User: A methionine, greasy and flexible, sits in a loop of my target, a TniB family NTP-binding protein from Burkholderiales. What does the surface around it want from a 94-residue minibinder?

Target sequence: MSNQTSPAKDAYAHLNERARGLAGKSDDSRIYAIREGAWLGYKDAKRIIGRMEELLAYPRITRMPNLLLVAPSFNGKTSILRRFVSEHLPVLDPAGEVTICPVIMVESPPKPDISDFYTRILDALMTPYKPTASVQEKYSQIKRLFRQMDVRMLIVDEIHHLIAGSLNRQQEFRNALKNLGNETMVCIVAAGIEDAYNAFNTDPQMSSRFTPEELR

Starting binder: MAFRILIILIIKYLSKKISIKEFANELKKYIKHSKISKSKKKWLKKLLKKLEKEGIKGLIKELKKNKEFKKYLKKVAKRNVFYRDLLEEIEKVD

Modelled complex:
Amino acid sequence: MSNQTSPAKDAYAHLNERARGLAGKSDDSRIYAIREGAWLGYKDAKRIIGRMEELLAYPRITRMPNLLLVAPSFNGKTSILRRFVSEHLPVLDPAGEVTICPVIMVESPPKPDISDFYTRILDALMTPYKPTASVQEKYSQIKRLFRQMDVRMLIVDEIHHLIAGSLNRQQEFRNALKNLGNETMVCIVAAGIEDAYNAFNTDPQMSSRFTPEELR
Amino acid sequence: MAFRILIILIIKYLSKKISIKEFANELKKYIKHSKISKSKKKWLKKLLKKLEKEGIKGLIKELKKNKEFKKYLKKVAKRNVFYRDLLEEIEKVD
């Protein structure tokens, strides 16, 4: 834990100021609205980034630790996640093959749709796939690519979208998420509003695997 | 594939992780070592010249002339929050 604090702190402080500039003029109002509508303290941001650095460095085991990030709407949680991703960009060999892609970030589908979820993961890997591929074919491709690119963490933002469906579909998606983490040995960081916490907390397999962290 | 490396390098540049010189060097390495067609290497060499002569905006202007790249960029920006804001900056370049 102590060996990960110094570079992350410097990068966080610099990136936070740069993120406001990189959001550009068209994005400035969104950033300021998040700050004005929900205070996001530097201490909370540093704590969450530190936890994610710990997860990223965690040795591969069958039951990887996961994080459930709970935040109110418009509080800047996505900005924190994007900052973390920007510090862990892919590494390429000279032939252009990705040798390390430590972090993948996706948005949850608007409903609990496993096929759409897998498509979003494949899109984030920027890898071609057959439009007609089955759910099972997409999953097999994800497992292969996660191994080939040494993926260590999957960030799933807006996880609360997945409670918009039936309870059966929610359970199917949660099972798929659990199986993905187990079989690929990646840490999963799910981020959403309080509704996501309630959904995960009522499933003992999810609550035992996802440590909640709250952003106020 | 060639679109993937270009997007990754653009993101690294815009995130201040590499310089224009480093960007050009990585693209030169890719052209030399990749197993892509001669026509794709010729296209990448044109992009490299634009990058060296006109900087990132010149590269992006030339890159956007490729219809397949425009389609790919819209797809990635639609479904990936992290890349959406950065790729929207790419779309603004005329």

Advisor: We can compare each edit with the best design so far. All structures and outcomes here are computed predictions, not laboratory measurements.

User: What does the binder edit His33Glu do?

Advisor: His33, in helix 2, has no assignable contacts, because the starting binder cannot be placed reliably on the target. Predicted affinity is lower with glutamate. The placement stays uncertain, so contacts offer no explanation.

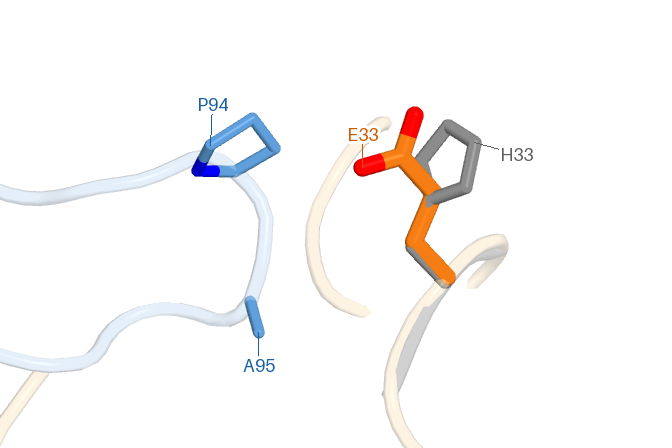
His33Glu near target Pro94 and Ala95, with the old binder laid onto the new pose, the old side chain gray, the new one orange and target residues blue. Here and below, any dashes link polar atoms that lie close in one sampled model; the discussion ignores those that don't recur across predictions.

User: And Ile5Val?

Advisor: Ile5, in helix 1, likewise has no known partners. Predicted affinity is much higher, and the edit is carried forward. The binder now has a defined pose, with Val5 against target Leu92 and Gly96. Losing one carbon may let the helix fit closely against that loop.

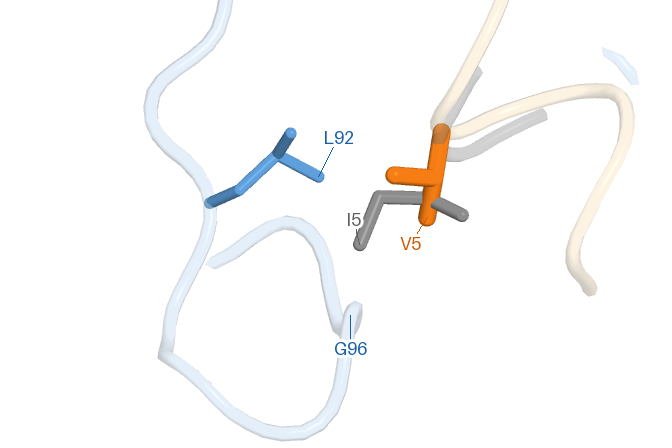
Ile5Val with target Leu92 and Gly96.

User: What about Leu9Gln/Lys29Tyr?

Advisor: Leu9 in helix 1 rests on target Leu92, while Lys29 in helix 2 only grazes target Pro94. The pair gives much lower predicted affinity and no dependable pose. Polar glutamine may spoil a hydrophobic contact, but neither edit is isolated.

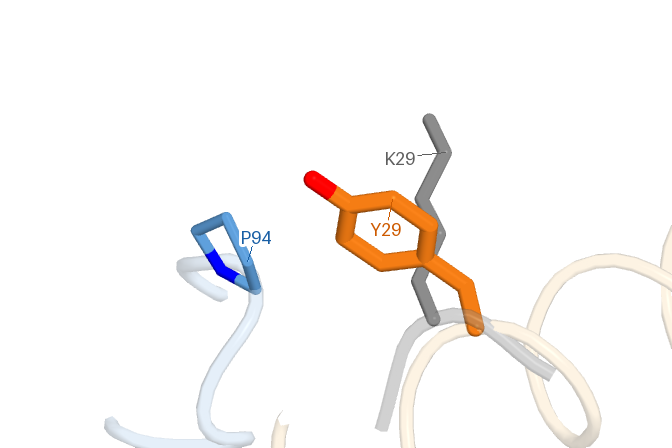
Lys29Tyr with target Pro94.

User: How does Lys12Leu/Arg79Lys fare?

Advisor: Lys12 in helix 1 lies against target Leu89 and hydrogen-bonds to the target backbone at Pro90. Arg79 in helix 5 forms a salt bridge with target Asp116 and touches the target's similarly charged Arg120. Predicted affinity is far lower. The pose becomes uncertain, and either edit could be responsible.

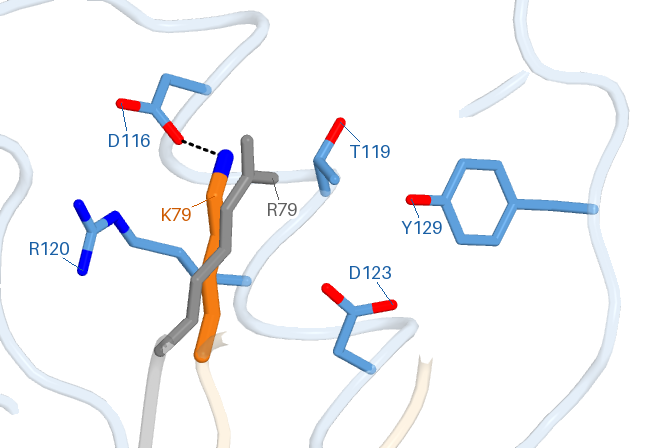
Arg79Lys with target Asp116, Arg120 and Asp123.

User: And Arg79Lys alone?

Advisor: Arg79 again starts against target Asp116 and Arg120. This step leaves predicted affinity lower. Lysine keeps both the salt bridge and the packing, so arginine's broad, flat tip may offer something beyond charge.

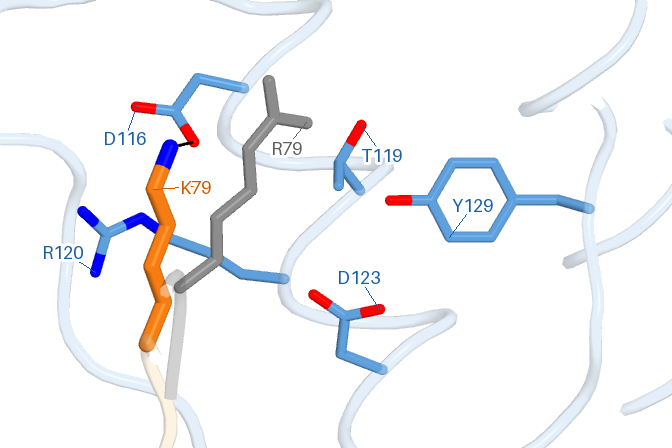
Arg79Lys among target Asp116, Thr119, Arg120, Asp123 and Tyr129.

User: What does His33Glu do with Val5 present?

Advisor: His33 now sits against target Pro94. Predicted affinity comes out lower. Glutamate keeps that contact, and binder Tyr72 gains a hydrogen bond to the backbone of target Met126, so the contacts do not explain the decline.

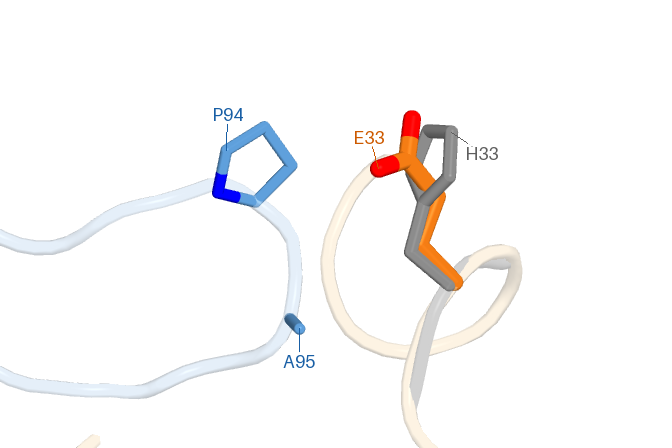
His33Glu with target Pro94 and Ala95.

User: What about Lys12Trp?

Advisor: This replaces the lysine touching target Leu89 and the backbone of Pro90. Predicted affinity is much lower, with no reliable placement. A bulky ring probably cannot reproduce the slender lysine's reach to the backbone carbonyl.

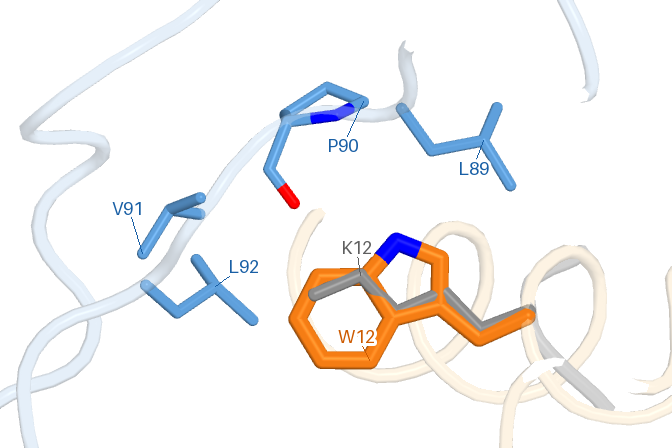
Lys12Trp, laid onto the earlier design's pose, with target Leu89, Pro90, Val91 and Leu92.

User: And Tyr30Trp?

Advisor: Tyr30 in helix 2 covers target Ala95 and Gly96. Tryptophan makes predicted affinity far lower and leaves the pose unresolved. These small target residues let a ring approach the backbone, where its exact shape may matter.

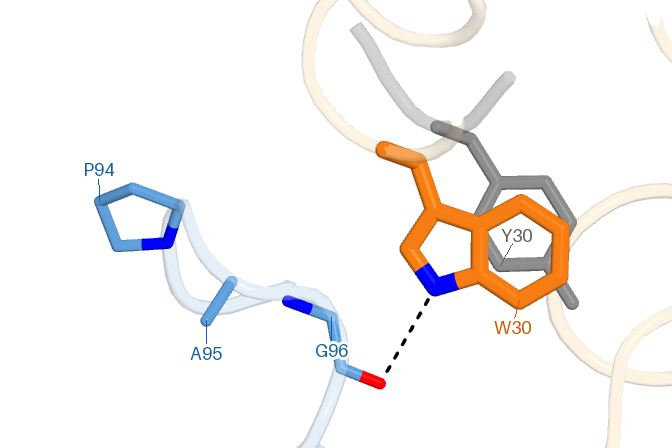
Tyr30Trp with target Pro94, Ala95 and Gly96.

User: What happens with Tyr30Met/Tyr83Ile?

Advisor: Tyr30 meets target Ala95 and Gly96, and Tyr83 in helix 6 leans on target Met126, the loop methionine. Predicted affinity is much lower, and no clear pose emerges. Losing flat aromatic surfaces may be the cause, though each edit's share is unknown.

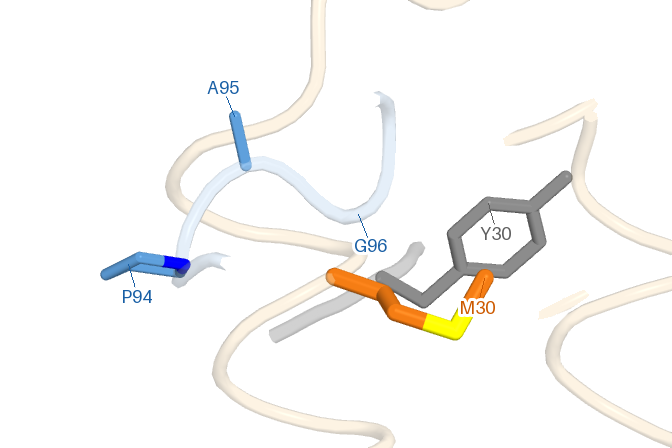
Tyr30Met with target Pro94, Ala95 and Gly96.

User: How about Arg4Met/Lys16Gln?

Advisor: Arg4 in helix 1 touches target Val98 and Met126 and hydrogen-bonds to the target backbone at Leu125. Binder Lys16, in a loop, has no steady partner. Together the edits give far lower predicted affinity.

The binder shifts: Met4 keeps only target Met126, while its Gln16 and Tyr13 meet target Arg18. Binder Val5 and Leu9 leave target Leu92, and binder Val76 leaves Met126. Arginine's hydrogen bond may hold the helix in register, but this step does not separate the edits.

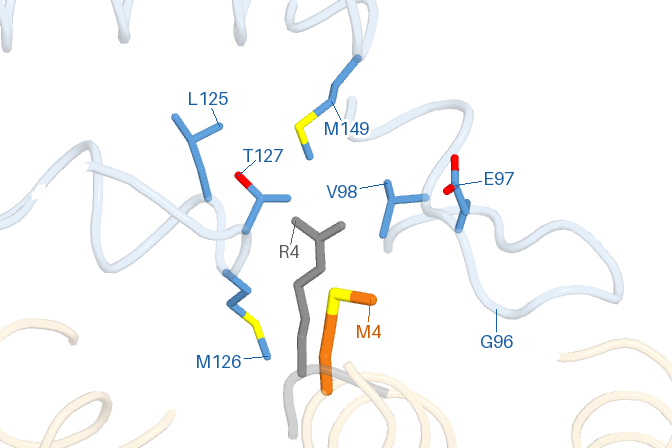
Arg4Met with target Glu97, Val98, Leu125 and Met126.

User: And Lys16Trp?

Advisor: Lys16 has no lasting target contact to give up. With tryptophan, predicted affinity is lower. The ring reaches target Arg30, while binder Val81 loses target Met105. A new contact at the edge may come at the expense of fit elsewhere.

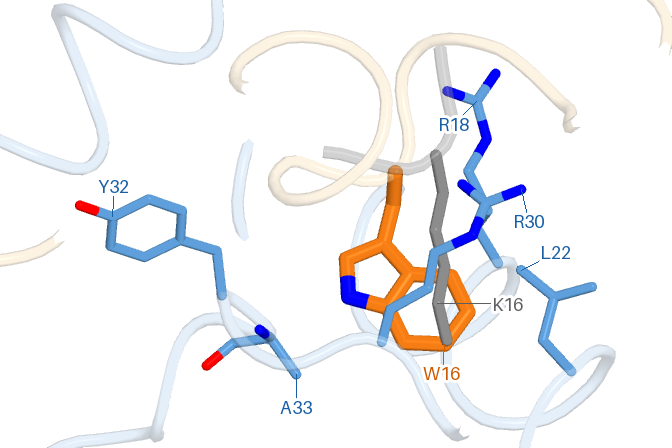
Lys16Trp with target Arg18, Leu22 and Arg30.

User: What does Lys17Glu/Tyr30Glu do?

Advisor: Loop residue Lys17 forms a salt bridge with target Glu87, and Tyr30 lies over target Ala95 and Gly96. Predicted affinity is much lower, and the placement becomes doubtful. Repulsion from Glu87, loss of the ring, or both could account for it.

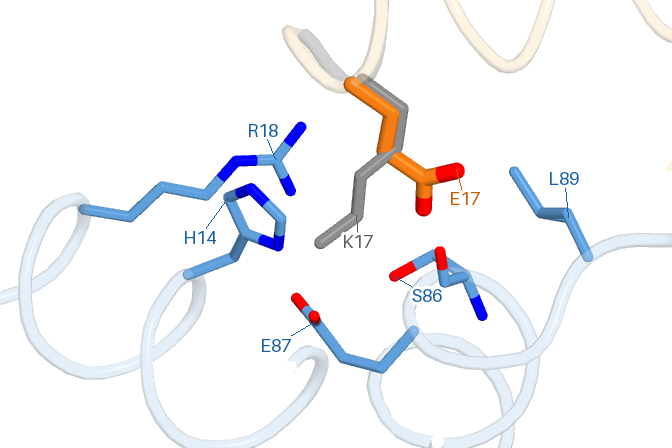
Lys17Glu, laid onto the earlier design's pose, with target Arg18, Glu87 and Leu89.

User: And Val5Leu?

Advisor: Val5 nestles against target Leu92 and Gly96. Leucine brings far lower predicted affinity. Like isoleucine, it gives no trustworthy pose, which suggests there is room for valine but not for one more carbon.

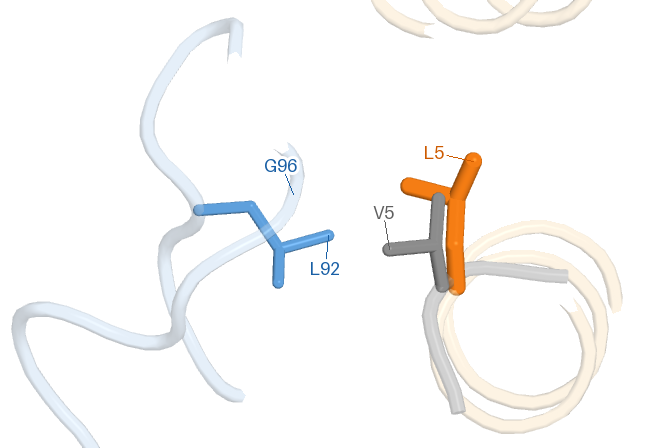
Val5Leu with target Leu92 and Gly96.

User: What about Ile8Leu/Asp85Glu?

Advisor: Ile8 in helix 1 spans target Pro90, Leu92 and Met126, while Asp85 in helix 6 forms a salt bridge with target Arg82. Predicted affinity is lower. Both replacements keep those partners, but binder Val5 and Leu9 lose Leu92. Either change of shape might disturb that packing.

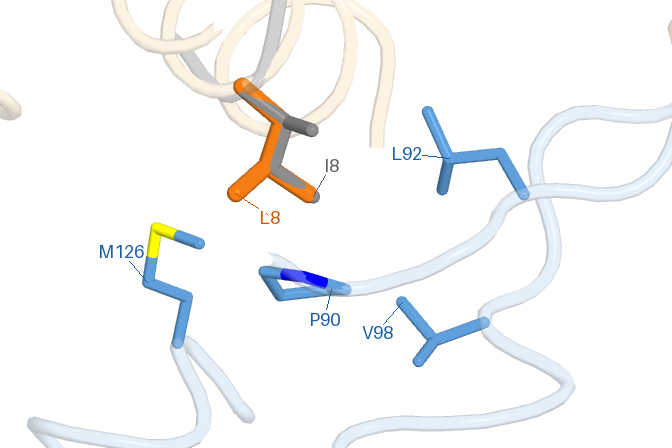
Ile8Leu with target Pro90, Leu92, Val98 and Met126.

User: How does Lys12Leu fare alone?

Advisor: Lys12 starts with its contact to target Leu89 and its hydrogen bond to target Pro90. Predicted affinity is much lower, with no settled pose, even without Arg79Lys. Leucine and tryptophan both suggest that hydrophobic surface cannot replace lysine's amino group here.

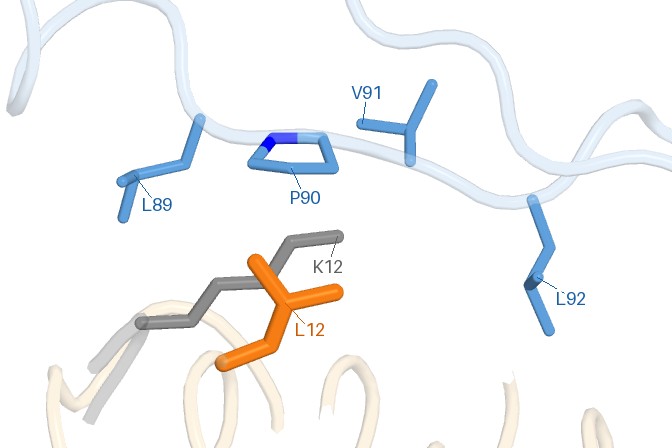
Lys12Leu with target Leu89, Pro90, Val91 and Leu92.

User: And Val76Ile?

Advisor: Val76 in helix 5 touches target Met126. Predicted affinity is higher, making this the best design so far. Isoleucine keeps Met126 and reaches target Asp123, and binder Tyr83 gains target Ala124. The extra carbon probably fills spare room, although binder Val81 and Phe82 lose target Met105 and Leu89, respectively.

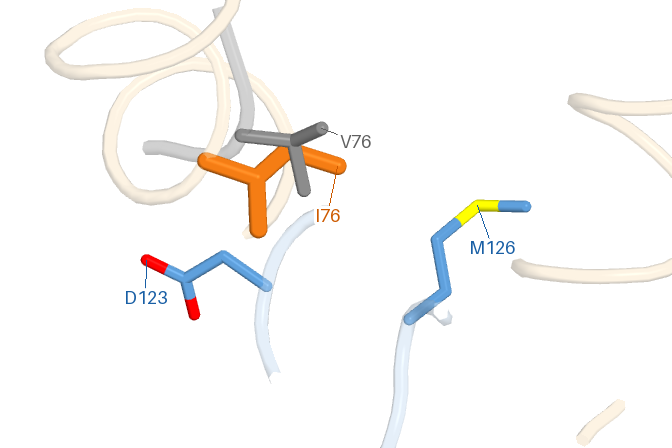
Val76Ile with target Asp123 and Met126.

User: What about His33Glu/Phe82Ile?

Advisor: His33 touches target Pro94, and binder Phe82 in helix 6 rests on target Arg82 and Val85. The pair has higher predicted affinity, and both edits are kept. Those contacts persist, while binder Val81 regains target Met105 and makes a backbone hydrogen bond to target Glu107. The smaller isoleucine may help helix 6 settle. That would fit the earlier declines with His33Glu alone, but Phe82Ile is not isolated.

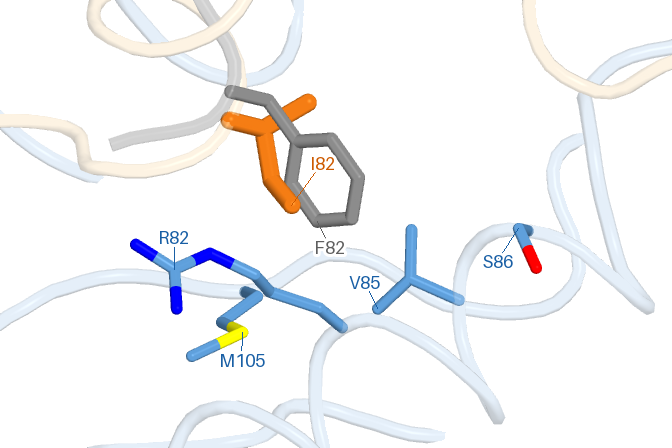
Phe82Ile with target Arg82, Val85, Ser86 and Met105.

User: And Glu33Lys?

Advisor: Glu33 lies against target Pro94. Predicted affinity is essentially unchanged, so glutamate stays. Lysine makes the same contact, suggesting that the sign of the charge matters little here.

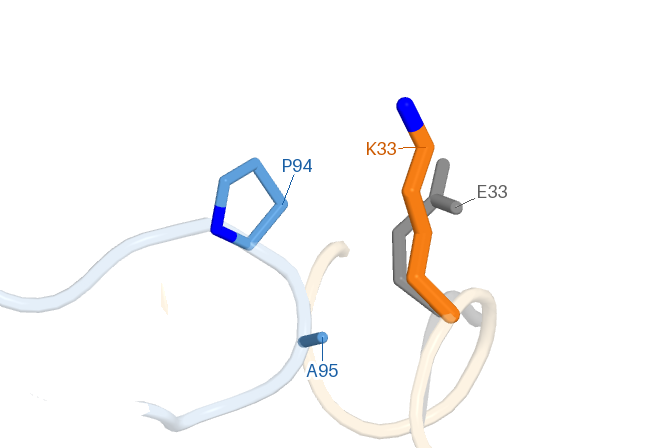
Glu33Lys with target Pro94 and Ala95.

User: Which design is best overall?

Advisor: The one carrying Ile5Val/His33Glu/Val76Ile/Phe82Ile. Its predicted affinity is much higher than the starting binder's, and its interface is modelled with confidence.

Final binder: MAFRVLIILIIKYLSKKISIKEFANELKKYIKESKISKSKKKWLKKLLKKLEKEGIKGLIKELKKNKEFKKYLKKIAKRNVIYRDLLEEIEKVD

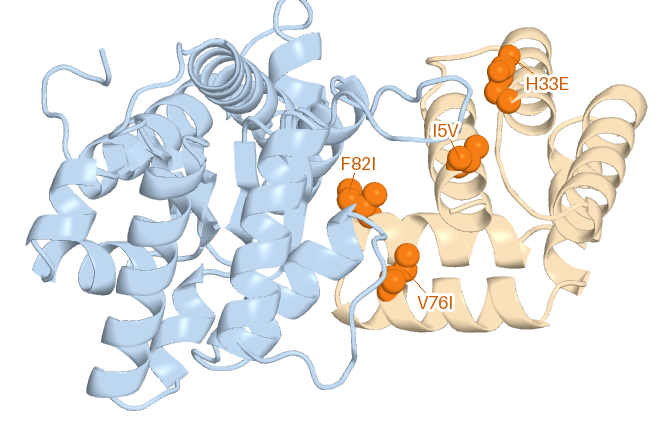
The final complex, with the target pale blue, the binder pale orange and side chains that differ from the start as orange spheres.

User: So what does this target want from a binder?

Advisor: The predictions favor closely fitted hydrophobic side chains around target Leu92 and Met126. Binder Val5, Ile8 and Leu9 gather on the first, and Ile7, Ile8, Ile76 and Tyr83 on the second. Size preferences are local: valine is favored over isoleucine at binder position 5, and the reverse holds at 76. Binder Tyr30 suits target Ala95 and Gly96, and isoleucine at binder position 82 is accommodated beside target Val85.

Around that core, the predictions favor keeping binder Lys12, and probably Arg4, for hydrogen bonds to the target backbone, and Arg79 for salt bridges with target Asp116 and Asp123. Binder Lys17, Arg84 and Asp85 complement target Glu87, Glu107 and Arg82, though their separate contributions are unknown. The predictions argue against enlarging binder Val5, putting hydrophobic residues at 12, replacing Tyr30, or gaining peripheral contacts at the cost of existing packing.